# Exploring a Nanobody Interface with GrpB

The target was glutamate-rich protein GrpB. Its binding site combined an exposed, largely hydrophobic loop with helices bearing many charged side chains.

Target sequence: MKIQVVAYSNTWPAIYQNESEQISAILEDNLVAIHHIGSTSVPGLQAKPIIDIMPVVRNITAVDAHNNAFEKLGYECMGEFGMPGRRYFRKGSETRTHHIHIFEEANQVDITRHLAVRDYLRSHQDVADAYGELKAKLALEYPDDIDGYCDGKDAFVKEMEREAVRWRTNH

Starting nanobody sequence: QLQLVESGGGLVQAGGSLRLSCTASGSADSMGWFRQGPGKEREFVAVIRLSDGSTYYVDSVKGRFTISRDNAKNTLYLQMNSLKSEDTAVYYCAAIHYTVDYHIYWGKGTRVTVSS

Computed backbone of the complex, before any changes:
């Protein structure tokens, strides 16, 4: 599969909103909040066109009772998949379209990290532009090599994340 | 580029033991083992967080499998005891980056077959 980094699409917020409504209906009273996260949540940021969605729930193990409903919505239910306390879902077997990352509200470390990066990039266009240009360059350099692509941006992402978390705690 | 090399797979009788090894050429936030049985999707087995050494296991292997790391050799181990036929799978070493741009680096896998 070729890695494609595309220009920001003005359709992404509506795609998120439509999907988030269906996810909210599945999670019902367990849902505390639901967020658009990842690069598609940042206007103007070049990204792989995959909508990342972060529901926050009261009880993470209660999510497992809804796996059939997520499957009917087209999701593959991945459980924790290497991140303890998460429930991960992915949609689009040939071309990935959506990821769901569910965290329990008590897991503020993971929740804060995702929201801080999103909000930081939304308010720091110079950083968002630099990140988007790096991703576009890496996608051209490593079109068939996801490990090379991720490796090439790792240092930038780690520094950006550290700065975003620091920024959030000071504002 | 991060490289992962597994070894230690093989044929073993039910009730037996195997130790898998994985040598890594780089760093990660955590390292772990996943497996893919015949006709099944790849599933999580165990992970160790490199910052504090805490470990997590899928319920089906708790008490039988132990994940550990030798920092000097940058080597990850999976000690598999009391093996069952359902443990038959290709076992993949994984290096996991927990950044918001979440990624798992995979080894090529090592085959474990548990005979009855």
């Amino acid at each position: 599969m070729k890695i494609q980094v595309v220009a920001y699409s003005n359709t992404w917020p509506a795609i998120y909103q439509n999907e988030s409504e269906q996810i909210s209906a599945i999670l019902e009273d367990n849902l505390v909040a639901i967020h658009h996260i990842g690069s598609t949540s940042v206007p103007g940021l070049q990204a792989k066109p995959i909508i990342d969605i972060m529901p926050v729930v009261r009880n993470i193990t209660a999510v497992d009772a809804h796996n059939n409903a997520f499957e009917k919505l087209g999701y593959e239910c991945m459980g924790e998949f290497g991140m303890p306390g998460r429930r991960y879902f992915r949609k689009g077997s040939e071309t990935r379209t959506h990821h769901i990352h569910i965290f329990e509200e008590a897991n503020q470390v993971d929740i804060t990290r995702h929201l801080a990066v999103r909000d930081y990039l939304r308010s720091h266009q110079d950083v968002a532009d630099a990140y988007g240009e790096l991703k576009a360059k890496l996608a051209l350099e490593y079109p068939d090599d996801i490990d090379g692509y991720c490796d090439g941006k790792d240092a930038f992402v780690k520094e950006m994340e550290r700065e975003a978390v620091r920024w959030r705690t000071n504002h | 580029q991060l490289q992962l090399v597994e070894s230690g797979g093989g044929l073993v009788q039910a009730g037996g033991s195997l130790r898998l090894s994985c040598t890594a050429s780089g760093s990660a936030d955590s390292m772990g083992w996943f497996r893919q049985g015949p006709g099944k999707e790849r599933e999580f087995v165990a992970v160790i967080r490199l910052s504090d050494g805490s470990t997590y296991y899928v319920d089906s292997v708790k008490g039988r499998f132990t994940i550990s790391r030798d920092n000097a050799k940058n080597t990850l181990y999976l000690q598999m005891n009391s093996l069952k036929s359902e443990d038959t799978a290709v076992y993949y070493c994984a290096a996991i980056h927990y950044t918001v741009d979440y990624h798992i680096y995979w080894g090529k896998g090592t085959r474990v077959t548990v005979s009855s």

Residues were numbered sequentially along each chain, not by an antibody scheme. Every structure and every effect on binding was a computational prediction, not a measurement.

In the starting model, binder residues F34, I104 and W106 gathered around F81 of the target loop, while F44, V47, Y56 and I96 covered target G82 and P84. Binder positions 97 to 105 reached across to the helices carrying target R113, H114, D147, D154 and E161. Each candidate was compared with the reference, the best design so far, which was initially the starting nanobody. All mutations were in the binder.

## 1. Y98→V, V100→I, D101→A

Versus the reference, the candidate with Y98→V, V100→I and D101→A was predicted to bind about equally well. V98 kept a backbone hydrogen bond to target R113 but no longer reached G82 or M83. I100 stayed against the target helices, while A101 gave up a salt bridge to target K153 and a hydrogen bond to Y131, resting on V157 instead. The lost contacts were apparently either dispensable or compensated. The reference was kept.

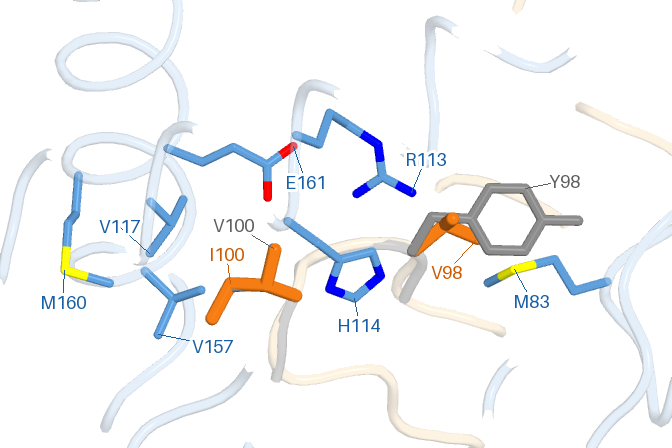
V100→I and Y98→V, with old side chains in gray, new ones in orange, and target residues including M83, R113 and V117 in blue. Throughout, dashed lines are the polar contacts of just the one model drawn; the description keeps to bonds found in a majority of the models.

## 2. V47→L, Y56→V, T99→I

The V47→L, Y56→V and T99→I variant was expected to bind less tightly than the reference. L47 spread across target G82, M83 and P84, V56 touched target E80 as well as P84, and I99 left target V157 and K158 for R113, H114 and E161. The whole nanobody shifted, forming new salt bridges to target D110 and R113 but losing the hydrogen bond from its H97 to target D154. New contacts thus did not guarantee a better interface, and the candidate was dropped.

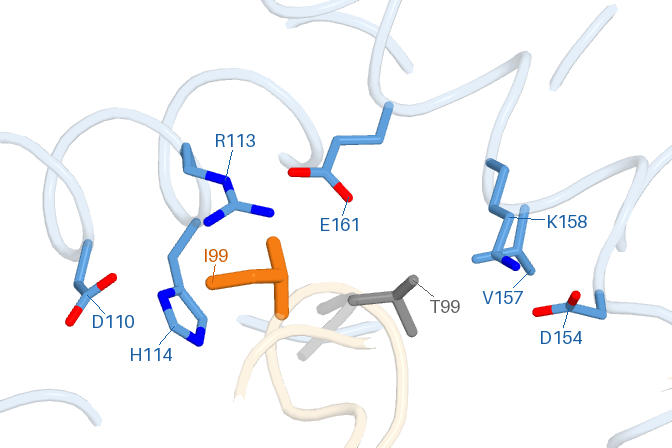
T99→I near target R113, H114, V157, K158 and E161.

## 3. H97→R, Y102→F, I104→V, Y105→F

The combination of H97→R, Y102→F, I104→V and Y105→F was roughly neutral for predicted binding. R97 formed salt bridges with target D151 and D154 but also approached the positive K158. Lacking hydroxyls, F102 and F105 kept their packing without the hydrogen bonds to target R86 and D151, and the shorter V104 only grazed target F81. Gains and losses may have cancelled. The reference stood.

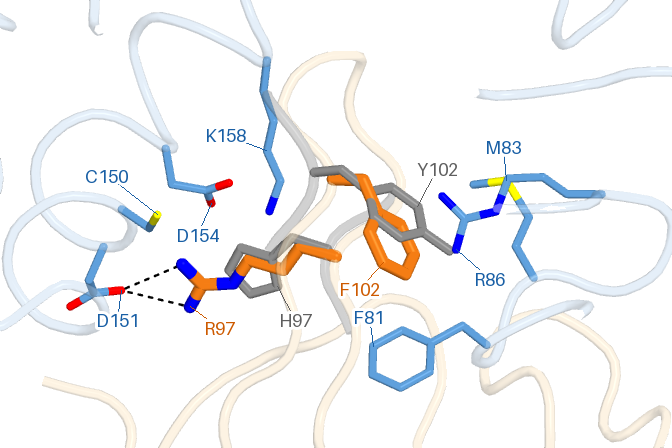
Y102→F and H97→R near target M83, R86, D151, D154 and K158.

## 4. S30→A, H97→N, Y98→F

Together, S30→A, H97→N and Y98→F had no clear effect on computed binding. Position 30 had no stable target contact before or after, and asparagine took over histidine's hydrogen bond to target D154. F98 still lay against target M83 but could not bond to the G82 backbone. This candidate was not adopted.

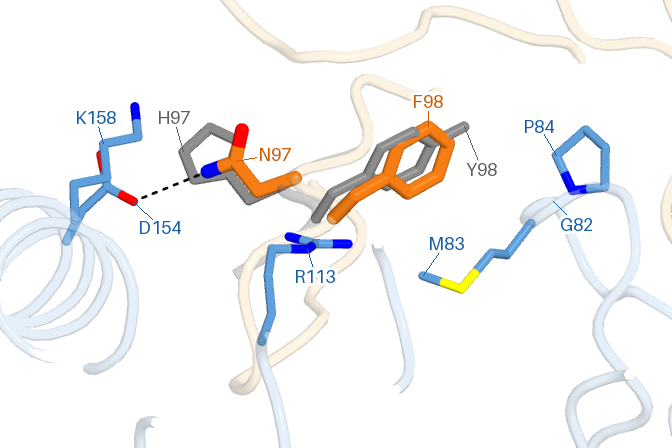
Y98→F and H97→N near target G82, M83, R113 and D154.

## 5. Y56→F, H103→F, Y105→N

What Y56→F, H103→F and Y105→N did, basically, was leave predicted binding as it was. F56 preserved ring packing against target P84. F103 lost histidine's hydrogen bond to target D147 and lay along C150, D151 and D154, while N105 bonded to target D151 without covering D147. Elsewhere, binder H97 switched from target D154 to K158, and binder Y102 gained a hydrogen bond to target H114. The reference remained.

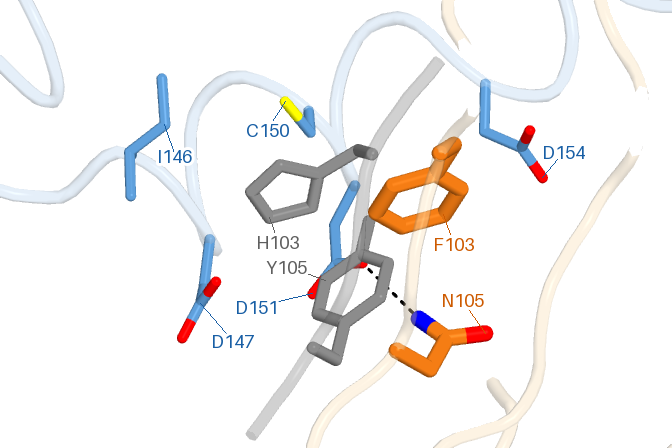
H103→F and Y105→N near target I146, D147, C150 and D151.

## 6. V100→Y, I104→G, Y105→D

Against the reference, V100→Y, I104→G and Y105→D lost heavily on predicted binding. The nanobody could not be placed reliably, so new contacts offered no explanation. Plausibly, tyrosine was too bulky for valine's place beside target H114 and V117, glycine removed packing against F81, and aspartate was repelled by D147 and D151. All three mutations were discarded.

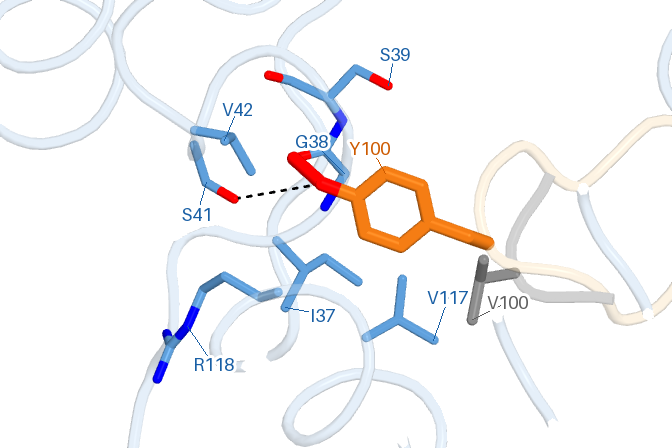
V100→Y with target residues including I37, G38, S39, V117 and R118.

## 7. Y56→W, I96→L, V100→I

Versus the reference, the candidate with Y56→W, I96→L and V100→I was predicted to bind better. Each position kept its main target partners: W56 lay on P84, L96 on G82, and I100 on H114, V117 and E161. The larger changes came nearby. Binder Y102 left target R86 to pack against target H101 and hydrogen-bond with R113 and H114, while binder D101 lost its bond to target Y131 and its packing on K153. These conservative mutations may have reseated the binding loop, though none could be credited individually. This candidate became the reference.

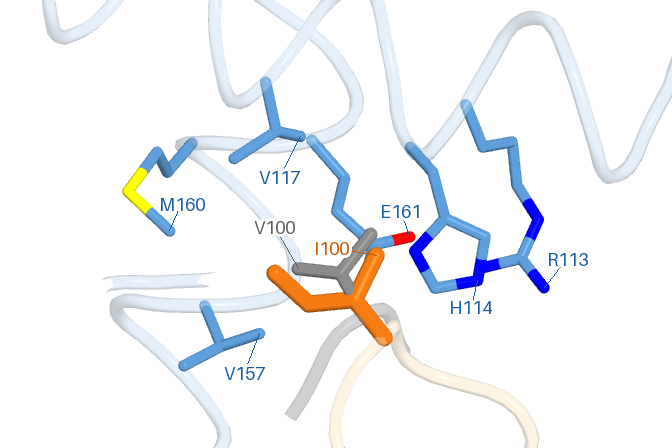
V100→I near target R113, H114, V117 and E161.

## 8. S30→A

Taken alone, S30→A was expected to make the nanobody bind more tightly than the reference. Neither serine nor alanine touched the target consistently, so contacts did not explain the gain. An effect on the nanobody's own loop shape was one possibility. A30 was carried forward.

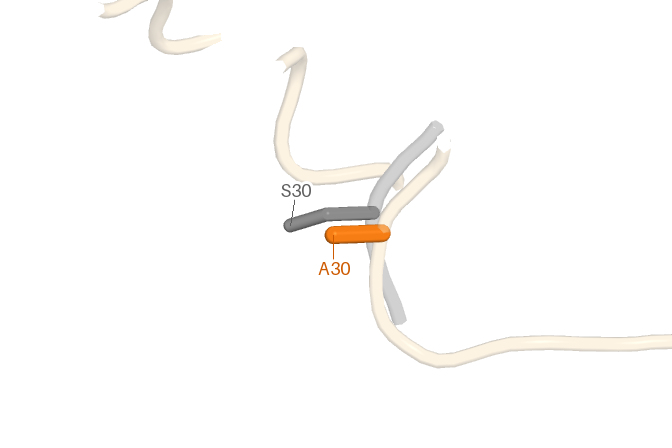
S30→A, with no target residue close enough to be drawn.

## 9. V47→A, L96→F, I100→L, Y102→F

The combination of V47→A, L96→F, I100→L and Y102→F badly hurt predicted binding. A47 lost an already faint contact with the target loop, while F96 and L100 kept their partners. F102 lost the hydrogen bonds to target R113 and H114 and settled against M83 and R86. Y102→F had been tolerated in candidate 3, whose reference lacked those bonds, so the hydroxyl may have mattered more in the new arrangement. The other mutations could also have contributed, and none was kept.

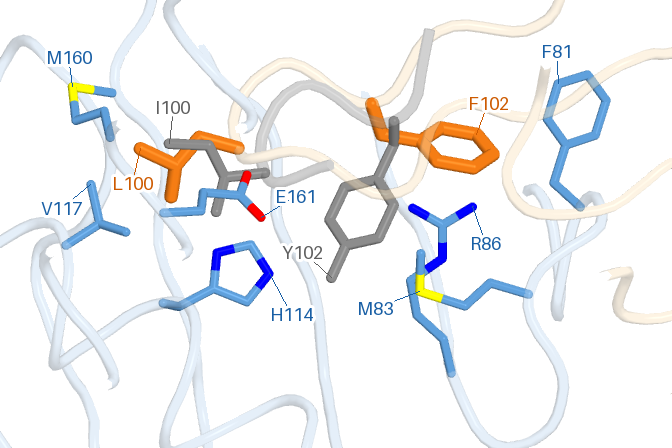
Y102→F and I100→L near target M83, R86, H114 and V117.

## 10. H97→S

H97→S had essentially no effect on computed binding. The short serine made only glancing contact with target D154, where histidine had formed a hydrogen bond. This isolated test suggested that the bond contributed little by itself. The reference retained H97.

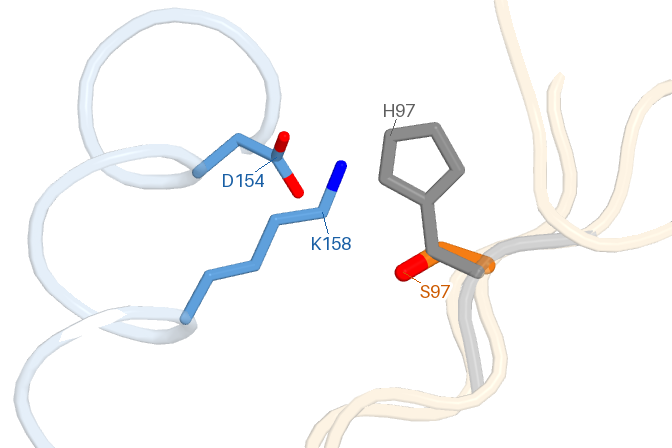
H97→S near target D154 and K158.

## 11. Y102→M, I104→V, Y105→R

What Y102→M, I104→V and Y105→R did was sharply reduce predicted binding. M102 held on to target M83 but lost H101, R113 and H114. V104 withdrew from target F81, and binder H97 lost its bond to target D154. R105 formed salt bridges with target D147 and D151, yet this charge pairing apparently could not repay the lost packing and hydrogen bonds. The candidate was rejected.

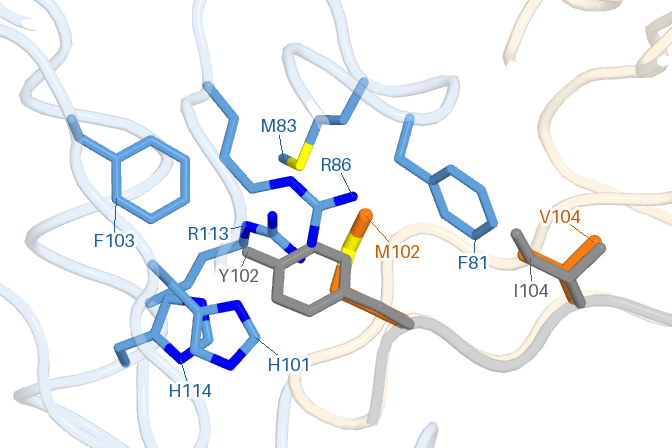
Y102→M and I104→V near target F81, M83, H101, R113 and H114.

## 12. Y98→F

Against the reference, Y98→F lost on predicted binding. Packing against target M83 and the backbone bond to R113 survived, but the hydrogen bond to the G82 backbone vanished, pointing to a useful role for the hydroxyl. Candidates 1 and 4 had lost the same bond without a net penalty, perhaps because companion mutations, such as S30→A in candidate 4, masked the cost. Y98 stayed.

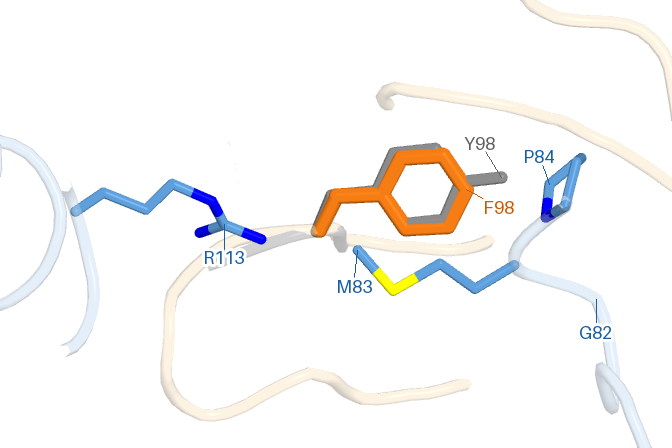
Y98→F near target G82, M83, P84 and R113.

## 13. W56→E, T99→Y, I100→L, Y105→W

Versus the reference, the candidate with W56→E, T99→Y, I100→L and Y105→W was predicted to bind far worse. E56 brought a negative charge close to target E80, Y99 abandoned target V157 and K158 for R113, L100 lost target H114, and W105 exchanged target D147 for C150. Binder Y102 also lost its bond to target R113, and binder W106 left target F81. Charge repulsion and poorly fitting bulk were both plausible causes. The reference was unchanged.

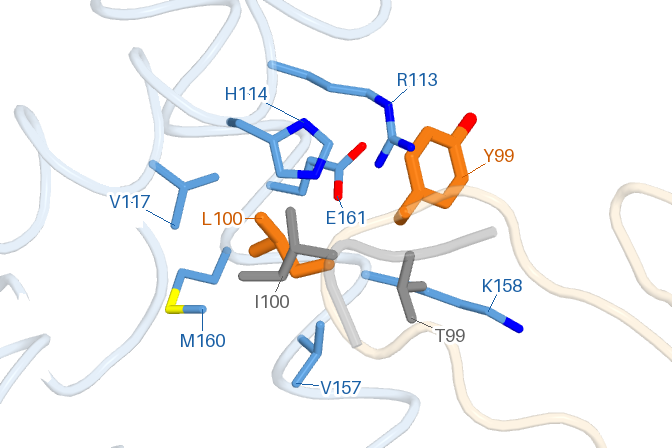
I100→L and T99→Y near target R113, H114, V117, V157 and K158.

## 14. D101→E, Y102→N, I104→E

The D101→E, Y102→N and I104→E variant was expected to bind much less tightly than the reference. No dependable binding geometry emerged, leaving only the old contacts as clues. E101 kept the charge that had paired with target K153, but N102 removed the ring lying against target M83, H101, R113 and H114. E104 put a charge where isoleucine had covered target F81. These mutations were set aside.

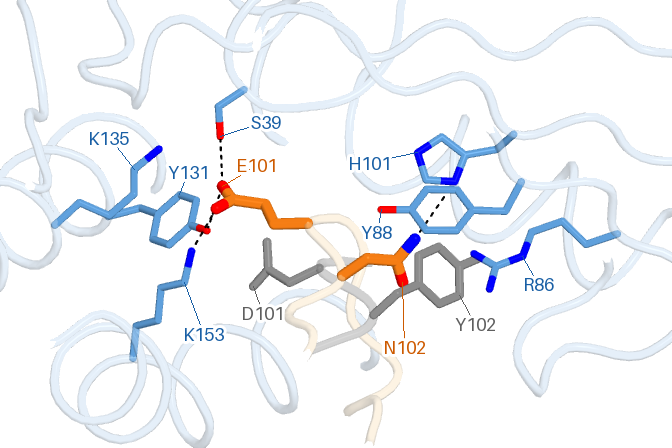
Y102→N and D101→E with target residues including R86, H101, Y131 and K153.

## 15. A28→G, L50→W, H97→N, D101→G

The combination of A28→G, L50→W, H97→N and D101→G helped predicted binding. Positions 28 and 50 made no lasting target contact in either form. N97, whose amide could both donate and accept hydrogen bonds, engaged target D154 and K158. G101 surrendered the salt bridge to target K153, while binder T99 gained a hydrogen bond to target K158 and binder H103 gained packing against target D147. Glycine's flexibility may have let the loop settle, although no mutation was isolated and H97→N had earlier been part of a tie. All four were retained.

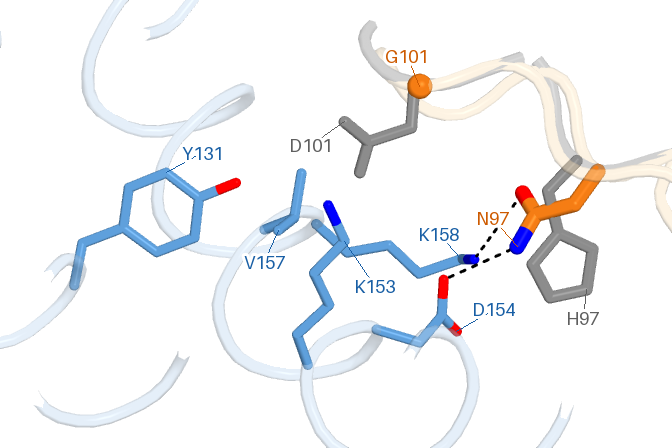
H97→N and D101→G near target Y131, K153, D154 and K158.

## The resulting design

Candidate 15 was the best overall, with a confidently modelled interface and far better predicted binding than the start. It carried A28→G, S30→A, L50→W, Y56→W, I96→L, H97→N, V100→I and D101→G.

Final sequence: QLQLVESGGGLVQAGGSLRLSCTASGSGDAMGWFRQGPGKEREFVAVIRWSDGSTWYVDSVKGRFTISRDNAKNTLYLQMNSLKSEDTAVYYCAALNYTIGYHIYWGKGTRVTVSS

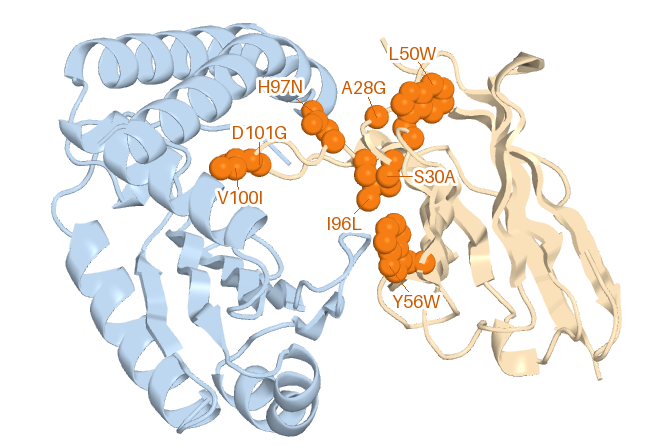
The final complex, with the target in pale blue, the binder in pale orange, and side chains that differed from the start as orange spheres.

## What GrpB wanted from a binder

The predictions favored hydrophobic cover for the target loop: binder F34, F44, I104 and W106 around target F81, L96 on target G82, and V47 and W56 on target P84. They also favored tyrosines linking that loop to the neighboring helix, with Y98 bonding to the target G82 backbone and Y102 to target R113 and H114.

Along the helices, the preferred binder side chains were a compact threonine at 99, a β-branched hydrophobic residue at 100, and hydrogen-bonding rings at 103 and 105 beside target D147 and D151. Positions 97 and 101 were more permissive, with asparagine and glycine in the best design. Alanine at 30 improved predicted binding without a stable target contact.

The predictions disfavored removing the Y98 hydroxyl on its own. They also went against combinations that replaced Y102 once it had engaged target R113 and H114, enlarged position 99, put leucine or tyrosine at 100, or introduced acidic side chains at 56, 104 or 105. Extra salt bridges never produced a better candidate, so the predictions favored preserving packing and well-placed hydrogen bonds over adding charge.